Antibody Fv variants against the RNA polymerase sigma-24 subunit

Target, a bacterial RNA polymerase sigma-24 subunit of the ECF subfamily (possibly a single domain): MCDGPEAGLAHIEAALEQGELANYYLAHSARADMCRRLGRTAEARASYEKALALTQQEPERKFLQERIRQLK

Starting Fv (heavy chain H:, light chain L:, each numbered sequentially; unprefixed residues are the target's): VH: QVQLVESGPGLVQPSQSLSITCTVSGFSSRVRIIHWVRQSPGKGLEWLGVILRKGSTFYNAAFISRLSITKDNSKSQVFFKMNSLQPNDTAVYYCDRLNLGILAMDYWGQGTLVTVSA VL: DVLMTQSPLSLPVSLGDQASISCRSSQTVLDGNGNNWLEWYLQKPGQSPKLLIYKGSNRAYGVPDRFSGSGSGTDFTLKISRVEAEDLGVYYCFQSLGNQHTFGGGTKLEIK

Backbone model:
Amino acid sequence: MCDGPEAGLAHIEAALEQGELANYYLAHSARADMCRRLGRTAEARASYEKALALTQQEPERKFLQERIRQLK
Amino acid sequence: QVQLVESGPGLVQPSQSLSITCTVSGFSSRVRIIHWVRQSPGKGLEWLGVILRKGSTFYNAAFISRLSITKDNSKSQVFFKMNSLQPNDTAVYYCDRLNLGILAMDYWGQGTLVTVSA
Amino acid sequence: DVLMTQSPLSLPVSLGDQASISCRSSQTVLDGNGNNWLEWYLQKPGQSPKLLIYKGSNRAYGVPDRFSGSGSGTDFTLKISRVEAEDLGVYYCFQSLGNQHTFGGGTKLEIK
Repeated sequence: MCDGPEAGLAHIEAALEQGELANYYLAHSARADMCRRLGRTAEARASYEKALALTQQEPERKFLQERIRQLK
Repeated sequence: QVQLVESGPGLVQPSQSLSITCTVSGFSSRVRIIHWVRQSPGKGLEWLGVILRKGSTFYNAAFISRLSITKDNSKSQVFFKMNSLQPNDTAVYYCDRLNLGILAMDYWGQGTLVTVSA
Repeated sequence: DVLMTQSPLSLPVSLGDQASISCRSSQTVLDGNGNNWLEWYLQKPGQSPKLLIYKGSNRAYGVPDRFSGSGSGTDFTLKISRVEAEDLGVYYCFQSLGNQHTFGGGTKLEIK
């Protein structure tokens, strides 16, 4: 057992690489938000765009589009 | 086998906070994705929120002002806290595991009844 | 919010009958990859809910093949080809697309 706080991000990224969470909207939205807060803008944009591709619900799309627009 | 056991107070007075611990046991000590759902006589099943492996949370918008979900991966526990309870918060509260292969809640705890009285 | 409307609210049947339960969402649950984020749960008396169907039409592990899910987008149906006594209880649909997830109001399957 080796789960510390730093291992959490690596674990999510490993699961995404293995495809386990590839189609899970919340995983991409969470990764995007983590990347945005860390200043990793290109990765944040890519993850928001993945989440946007997964939802056709208008409120979710408006939220994600605004997040993408706010990235600098 | 995976098991989820909710442990809560049973009875809560109005305006007080509710704390429930979900203990996850069985297969893995790794971080889990845990949903919370409640069931009341008047409203059936209501999804309350989810905590992801890294600790990111998403909440039902109706509860976001008074709900907090946190976890301790070293103890395989997830903590549910809801403030300002009223009688209509009386319900059975469940924690549920998201199955990573199918991305659906395939294991539900037994539930814990929380009664909010005068 | 995405509203999930089930019909009927109560469905009386005889054992051996076919049963059909409808779930309609106010917004699509179909994602950009063609997956429907729609689940069906059964809650038998005195038990926790149990997953039957995920992604609209896939049976969960151990679910008998007399259960089938169909539909796409906003209109979904759960069918039971031959109702058995163990199928009695309340059926809930659930949408899990996006960051707000919603249950339907439930359909009670009961013996007439």

All structures and outcomes here were predicted by computation, and none was measured.

1. H:Leu100Trp enlarged a CDR-H3 side chain, and L:Asn33Ser shortened one in CDR-L1. The starting Fv had no reliable placement on the target, so neither old residue had known partners. In the predictions, the variant looked like neither a better nor a worse binder than the start. It also failed to settle into a pose, and the start remained the template for further mutation.

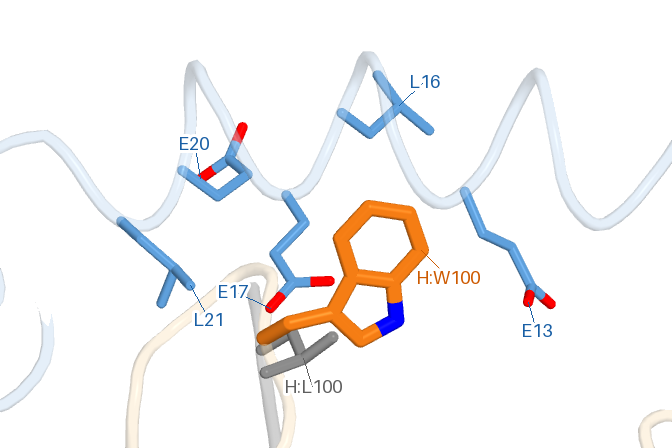
H:Leu100Trp with target Glu13, Leu16, Glu17, Glu20 and Leu21, showing the old side chain in gray, the new one in orange and target residues in blue. Dashes in these pictures mark polar contacts in a single prediction; the text goes by what most predictions agree on, which may be fewer bonds.

2. H:Leu52Ile and H:Arg53Val in CDR-H2 were combined with L:Leu97Asn in CDR-L3, again with no known contacts to begin from. Predicted binding went up against the template, and a defined pose appeared. H:Ile52 packed against Ile12, Leu26 and Ala30, H:Val53 against Gly8, Ile12 and Met34, and the backbone of L:Asn97 hydrogen-bonded to Gln57. Compact, branched side chains probably suited this nonpolar helical surface better than a long, charged arginine did, although no mutation was tested alone. This variant became the template.

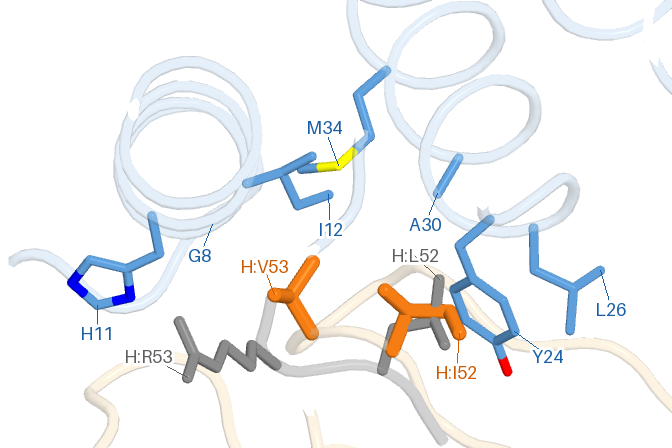
H:Leu52Ile and H:Arg53Val with target Gly8, Ile12, Leu26, Ala30 and Met34.

3. L:Trp37Tyr replaced a CDR-L1 ring that lay against the target loop residues Asn23 and Tyr24. The change was predicted to hurt binding and was dropped. Tyrosine hydrogen-bonded to the Asn23 backbone but gave up the packing, and H:Lys54 lost its salt bridge and hydrogen bond to Asp3. The broad indole surface seemed to be worth more here than the new polar contact.

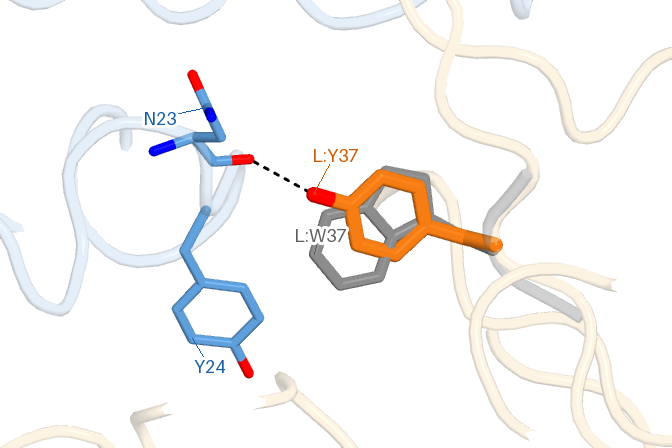
L:Trp37Tyr with target Asn23 and Tyr24.

4. H:Ser56Ile altered a CDR-H2 residue resting on Met34, and L:Leu30His a CDR-L1 residue that only grazed Gln56. With both, the Fv was expected to bind the target much as before. H:Ile56 reached Ala30 as well as Met34, while L:His30 stayed marginal. L:Gln27 and L:Asn97 gained hydrogen bonds to the target backbone, but H:Lys54 and L:Gly32 lost theirs. Gains and losses may have cancelled, and the template was unchanged.

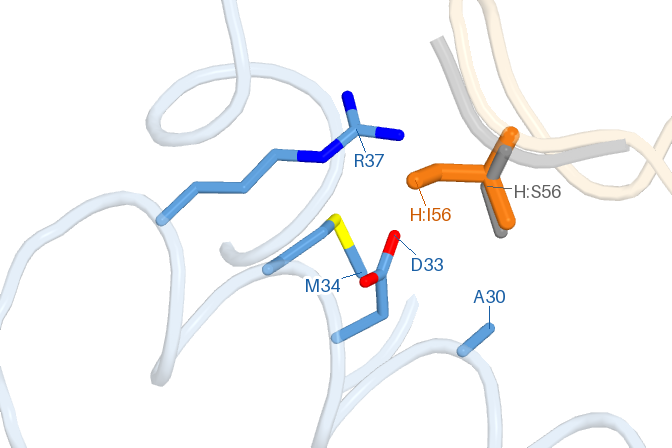
H:Ser56Ile with target Ala30, Asp33, Met34 and Arg37.

5. H:Phe58Ala removed a CDR-H2 ring that covered Leu26, Ser29 and Ala30. It came with L:Gly98Ser in CDR-L3, where glycine lightly touched Tyr25, Leu26 and Glu60. The variant looked like a far worse binder than the template in the predictions, and no dependable pose remained. Stripping the ring from the target helix was a likely cause, but serine could also have crowded the interface or distorted CDR-L3. Neither mutation was kept.

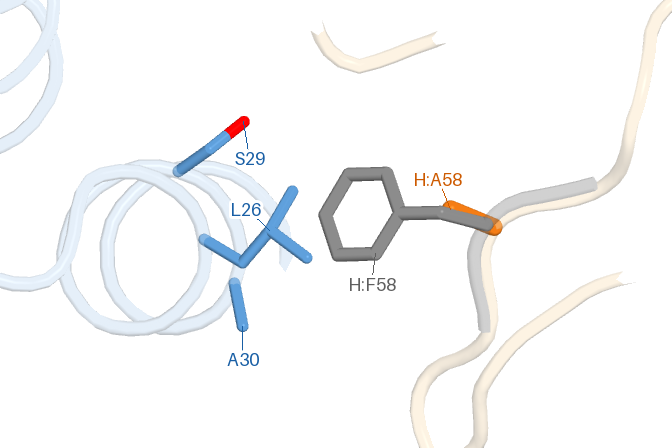
H:Phe58Ala, laid onto the earlier design's pose, with target Leu26, Ser29 and Ala30.

6. H:Ile52Phe was combined with L:Leu97 restored (L:Asn97Leu) and L:Asn99His. H:Ile52 had packed on Ile12, Leu26 and Ala30, L:Asn97 had a backbone bond to Gln57, and L:Asn99 in CDR-L3 lay against Tyr25 and Glu60, with a backbone bond to the latter. Computed binding went down against the template, which was retained. L:His99 hydrogen-bonded to Tyr25, Ser29 and Glu60, and L:Leu97 added packing on Tyr25. H:Phe52, however, left Ile12 for a site including Tyr24 and Ala27, and H:Val53 came away from Gly8 and Met34. The bulky ring may have cost more than the light chain gained.

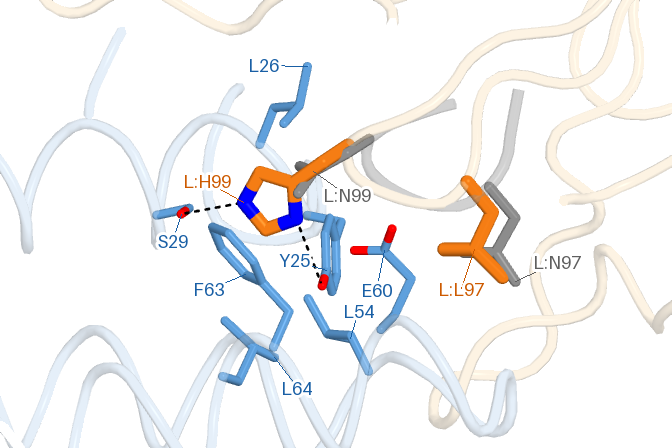
L:Asn99His and L:Asn97Leu with target Tyr25, Leu26, Ser29, Leu54, Glu60 and Phe63.

7. L:Asn99His, at the position beside Tyr25 and Glu60, was next paired with H:Gly55Asn in CDR-H2, where the glycine backbone bonded to Arg37. The pair was predicted to help binding greatly and was carried forward. H:Asn55 simply kept that backbone bond. L:His99 hydrogen-bonded to Tyr25, Ser29 and Glu60 and extended the packing to Leu26, Ser29 and Phe63. An imidazole offers both a flat face and polar nitrogens, a good match for this mixed site. Histidine was thus the likelier contributor, though it was not isolated.

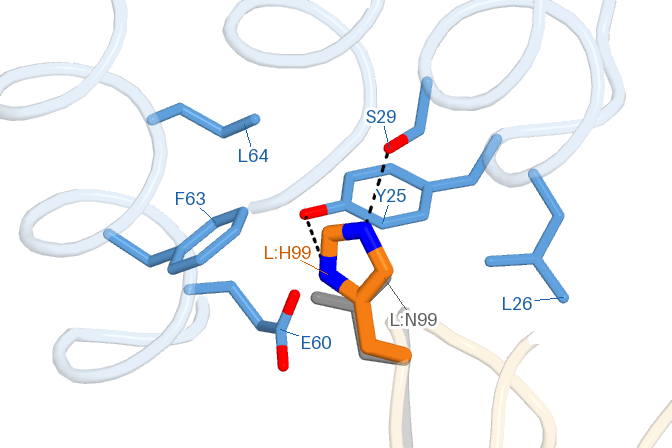
L:Asn99His with target Tyr25, Leu26, Ser29, Glu60 and Phe63.

8. H:Ile52Phe was made alone, on a template in which the isoleucine packed against Ile12 and Ala30. With it, the Fv was expected to bind the target far less avidly, and it was discarded. The ring again lay on Tyr24, Leu26, Ala27 and Ala30 and missed Ile12. H:Val31 lost His11, H:Ile33 lost Tyr24 and H:Val53 lost Gly8. Phenylalanine was apparently too large to fit without displacing its neighbours, which could also account for variant 6.

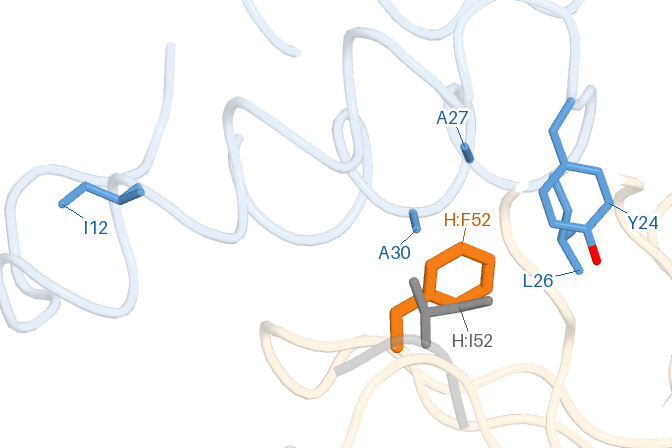
H:Ile52Phe with target Ile12, Tyr24, Leu26, Ala27 and Ala30.

9. H:Leu98Val shortened a CDR-H3 residue that packed on Tyr24, and L:Asn97Leu replaced the residue whose backbone bonded to Gln57. The variant's predicted binding looked neither better nor worse than the template's, and it was not adopted. H:Val98 made no lasting contact, and L:Leu97 only brushed Tyr25, Leu54, Thr55 and Gln57. New packing of L:Trp37 on Tyr24 and a backbone bond between L:Gly32 and Leu54 may have compensated.

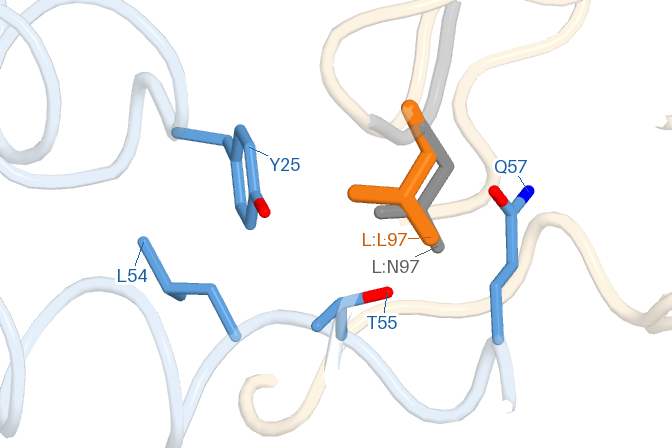
L:Asn97Leu with target Tyr25, Leu54, Thr55 and Gln57.

10. H:Ile52Leu, at the contact with Ile12 and Ala30, came with L:Thr28Val and L:Gly32Thr in CDR-L1. L:Thr28 had packed on Gln56 and bonded through its backbone to Gln57, while L:Gly32 had a backbone bond with Ala53. Predicted binding fell sharply against the template, and all three were dropped. H:Leu52 packed only on Leu26, and CDR-H2 lost its contacts from H:Asn55 to Arg37 and H:Ser56 to Met34. L:Val28 lost Gln56, although L:Thr32 gained contacts at Ala53 and Leu54. As with phenylalanine, position 52 missed Ile12, suggesting that isoleucine's shape mattered, but the CDR-L1 mutations may have shared the cost.

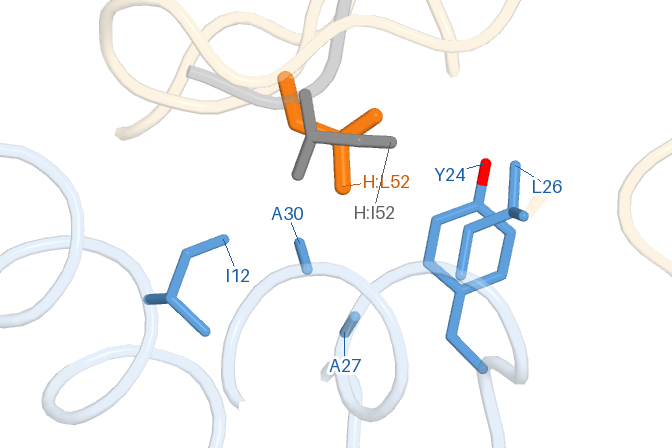
H:Ile52Leu with target Ile12, Tyr24, Leu26, Ala27 and Ala30.

11. H:Phe58Tyr added a hydroxyl to the ring covering Leu26, Ser29 and Ala30. The change was neutral for predicted binding, so phenylalanine stayed. Tyrosine preserved the packing and added hydrogen bonds to Ser29, Asp33 and the helix backbone, while H:Ser56 lost Met34 and L:His99 lost its packing on Ser29. The ring seemed to be what counted, with the new bonds perhaps only repaying those losses and the cost of shedding water.

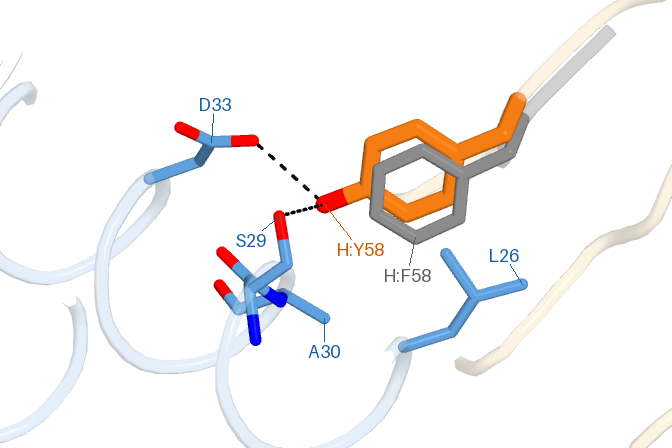
H:Phe58Tyr with target Leu26, Ser29, Ala30 and Asp33.

12. L:Gln100Tyr replaced a CDR-L3 residue in slight contact with Glu60. With it, the Fv was expected to bind the target less avidly, and it was set aside. The tyrosine's backbone bonded to Glu60, but its ring found no packing partner. L:His99 lost packing on Ser29 and H:Ser56 lost Met34, yet variant 11 had tolerated both losses, so the contacts did not explain the decline.

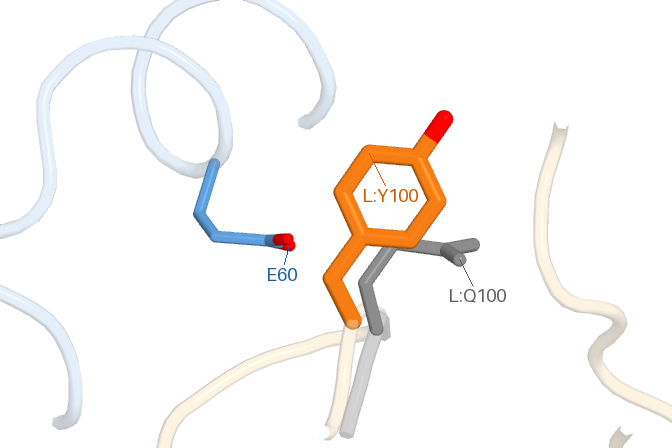
L:Gln100Tyr with target Glu60.

13. L:Leu30His was made alone, at the CDR-L1 position that grazed Gln56. The variant looked like a better binder in the predictions and became the template. Histidine itself still hardly met the target. Instead, L:Asn33 packed on Leu54, and L:Asn97 hydrogen-bonded to Thr55 and the Leu54 backbone. The effect was probably indirect, through the seating of the light-chain loops. The bond to Leu54 had also appeared in variant 4, where H:Ser56Ile or the older template may have masked a benefit.

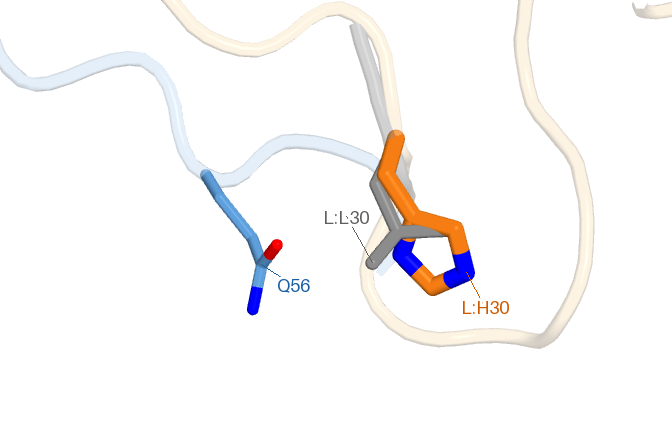
L:Leu30His with target Gln56.

14. L:Gln95Leu changed a CDR-L3 residue on the fringe of Gln57. Computed binding went down against the template, and glutamine was retained. Leucine touched Gln57 just as lightly, but L:Thr28 lost its backbone bond to Gln57, and L:Asn33 traded Asn23 and Leu54 for a bond to the Ala53 backbone. The polar glutamine may have helped hold CDR-L1 in position.

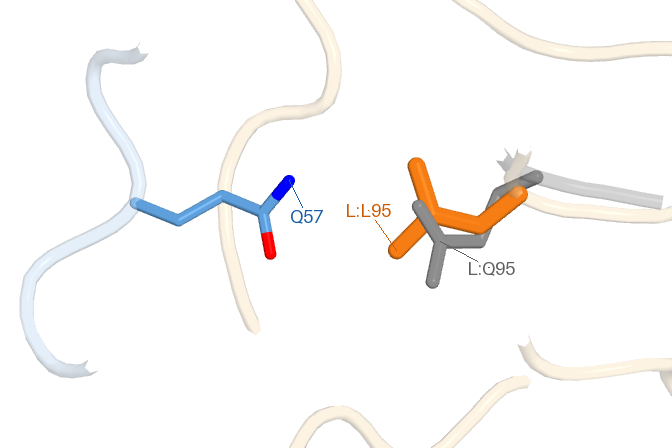
L:Gln95Leu with target Gln57.

15. H:Ser56Ile, at the contact with Met34, was paired with L:His101Gln in CDR-L3, where histidine just reached Leu26. The pair was predicted to hurt binding and was not kept. L:Gln101 remained peripheral. H:Ile56 moved onto Gly8, Ile12 and Ala30, while H:Ile52 lost Ala30 and L:Asn33 lost Leu54. The isoleucines may have competed for one patch. Here and in variant 4, extra bulk at H:56 came with no net gain, though it was never tested alone.

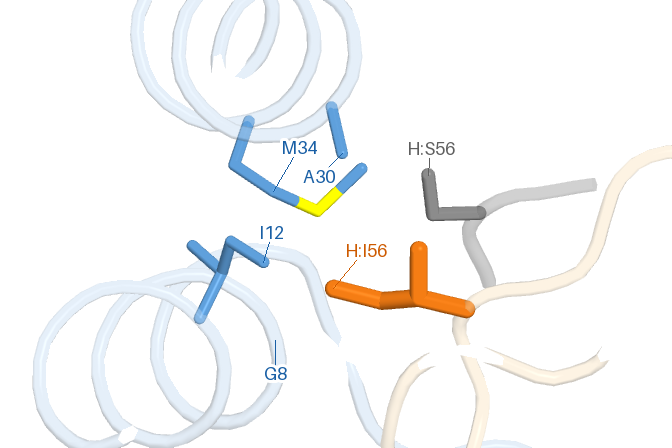
H:Ser56Ile with target Gly8, Ile12, Ala30 and Met34.

16. H:Leu98Val, at the contact with Tyr24, was paired with L:Val29Asn in CDR-L1, where valine skimmed Gln57. With these, the Fv was expected to bind less avidly, and the template stood. H:Val98 again fell short of the target, L:Asn29 gained nothing, and L:Asn33 lost Leu54. Since H:Val98 had been tolerated in variant 9, the decline may have come from a polar residue unsettling CDR-L1, or from the lack of compensating contacts.

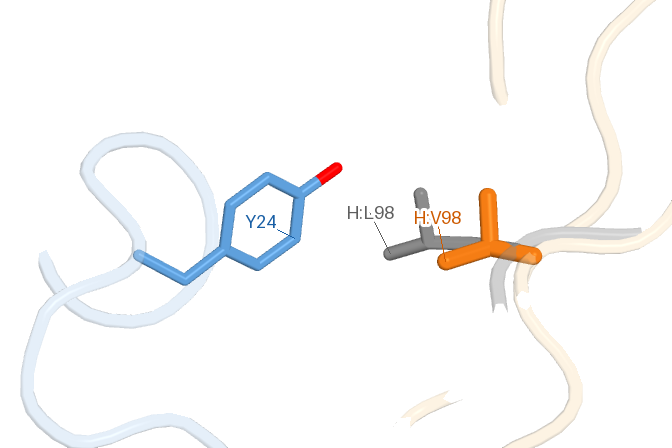
H:Leu98Val with target Tyr24.

17. L:Thr28Ala, L:Val29His and L:Asp31Phe all fell in CDR-L1. L:Thr28 had engaged Gln56 and Gln57, L:Val29 had skimmed Gln57, and L:Asp31 had packed on Leu54. In the predictions, the variant looked like a far worse binder than the template, and it was discarded. L:His29 hydrogen-bonded to Gln57, but L:Ala28 and L:Phe31 made only glancing contact. L:Asn33 lost Asn23 and Leu54, and H:Ile52 lost Ile12. The loop had probably rearranged and shifted the whole Fv, though no single mutation could be blamed.

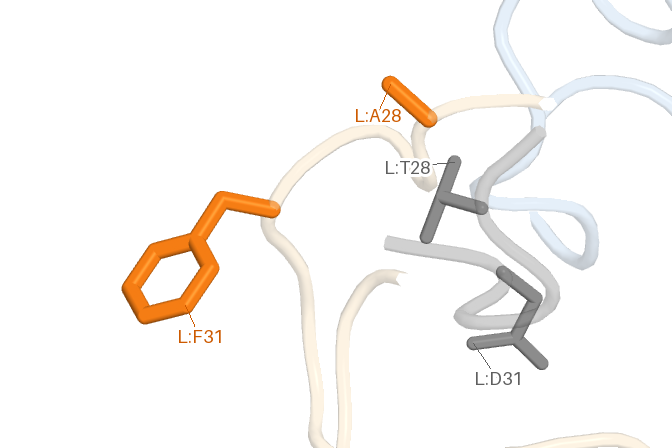
L:Asp31Phe and L:Thr28Ala, with the old binder laid onto the new pose and no target residue near enough to be drawn.

Variant 13 was the best design overall, with a confidently modelled interface and far better predicted binding than the start. It carried H:Leu52Ile, H:Arg53Val, H:Gly55Asn, L:Leu30His, L:Leu97Asn and L:Asn99His.

Final Fv: VH: QVQLVESGPGLVQPSQSLSITCTVSGFSSRVRIIHWVRQSPGKGLEWLGVIIVKNSTFYNAAFISRLSITKDNSKSQVFFKMNSLQPNDTAVYYCDRLNLGILAMDYWGQGTLVTVSA VL: DVLMTQSPLSLPVSLGDQASISCRSSQTVHDGNGNNWLEWYLQKPGQSPKLLIYKGSNRAYGVPDRFSGSGSGTDFTLKISRVEAEDLGVYYCFQSNGHQHTFGGGTKLEIK

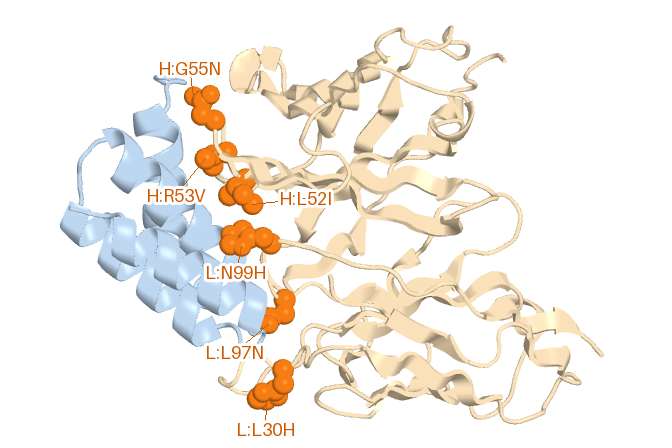
The whole final complex, with the target in pale blue, the binder in pale orange and side chains that differ from the start as orange spheres.

The predictions favored compact, branched hydrophobic residues against the target's Gly8, Ile12, Ala30 and Met34, supplied by H:Ile52 and H:Val53. Beside them, an aromatic ring at H:58, either phenylalanine or tyrosine, covered Leu26, Ser29 and Ala30. The site formed by Tyr25, Ser29, Glu60 and Phe63 suited a ring that could also hydrogen-bond, as L:His99 did. The loop at Asn23 and Tyr24 favored the broad face of L:Trp37, with H:Ile33, H:Leu98 and H:Leu103 also lying against Tyr24. Along Leu54 to Gln57, the preferred design used small polar residues at L:Thr28, L:Asp31, L:Asn33 and L:Asn97, apparently helped indirectly by L:His30.

The predictions disfavored phenylalanine at H:52, tyrosine at L:37 or L:100, and leucine at L:95. Less certainly, because they came with other mutations, they argued against leucine at H:52, extra bulk at H:56, losing the ring at H:58 and extensive changes to CDR-L1. A new hydrogen bond was seldom enough to improve predicted binding when existing packing was lost.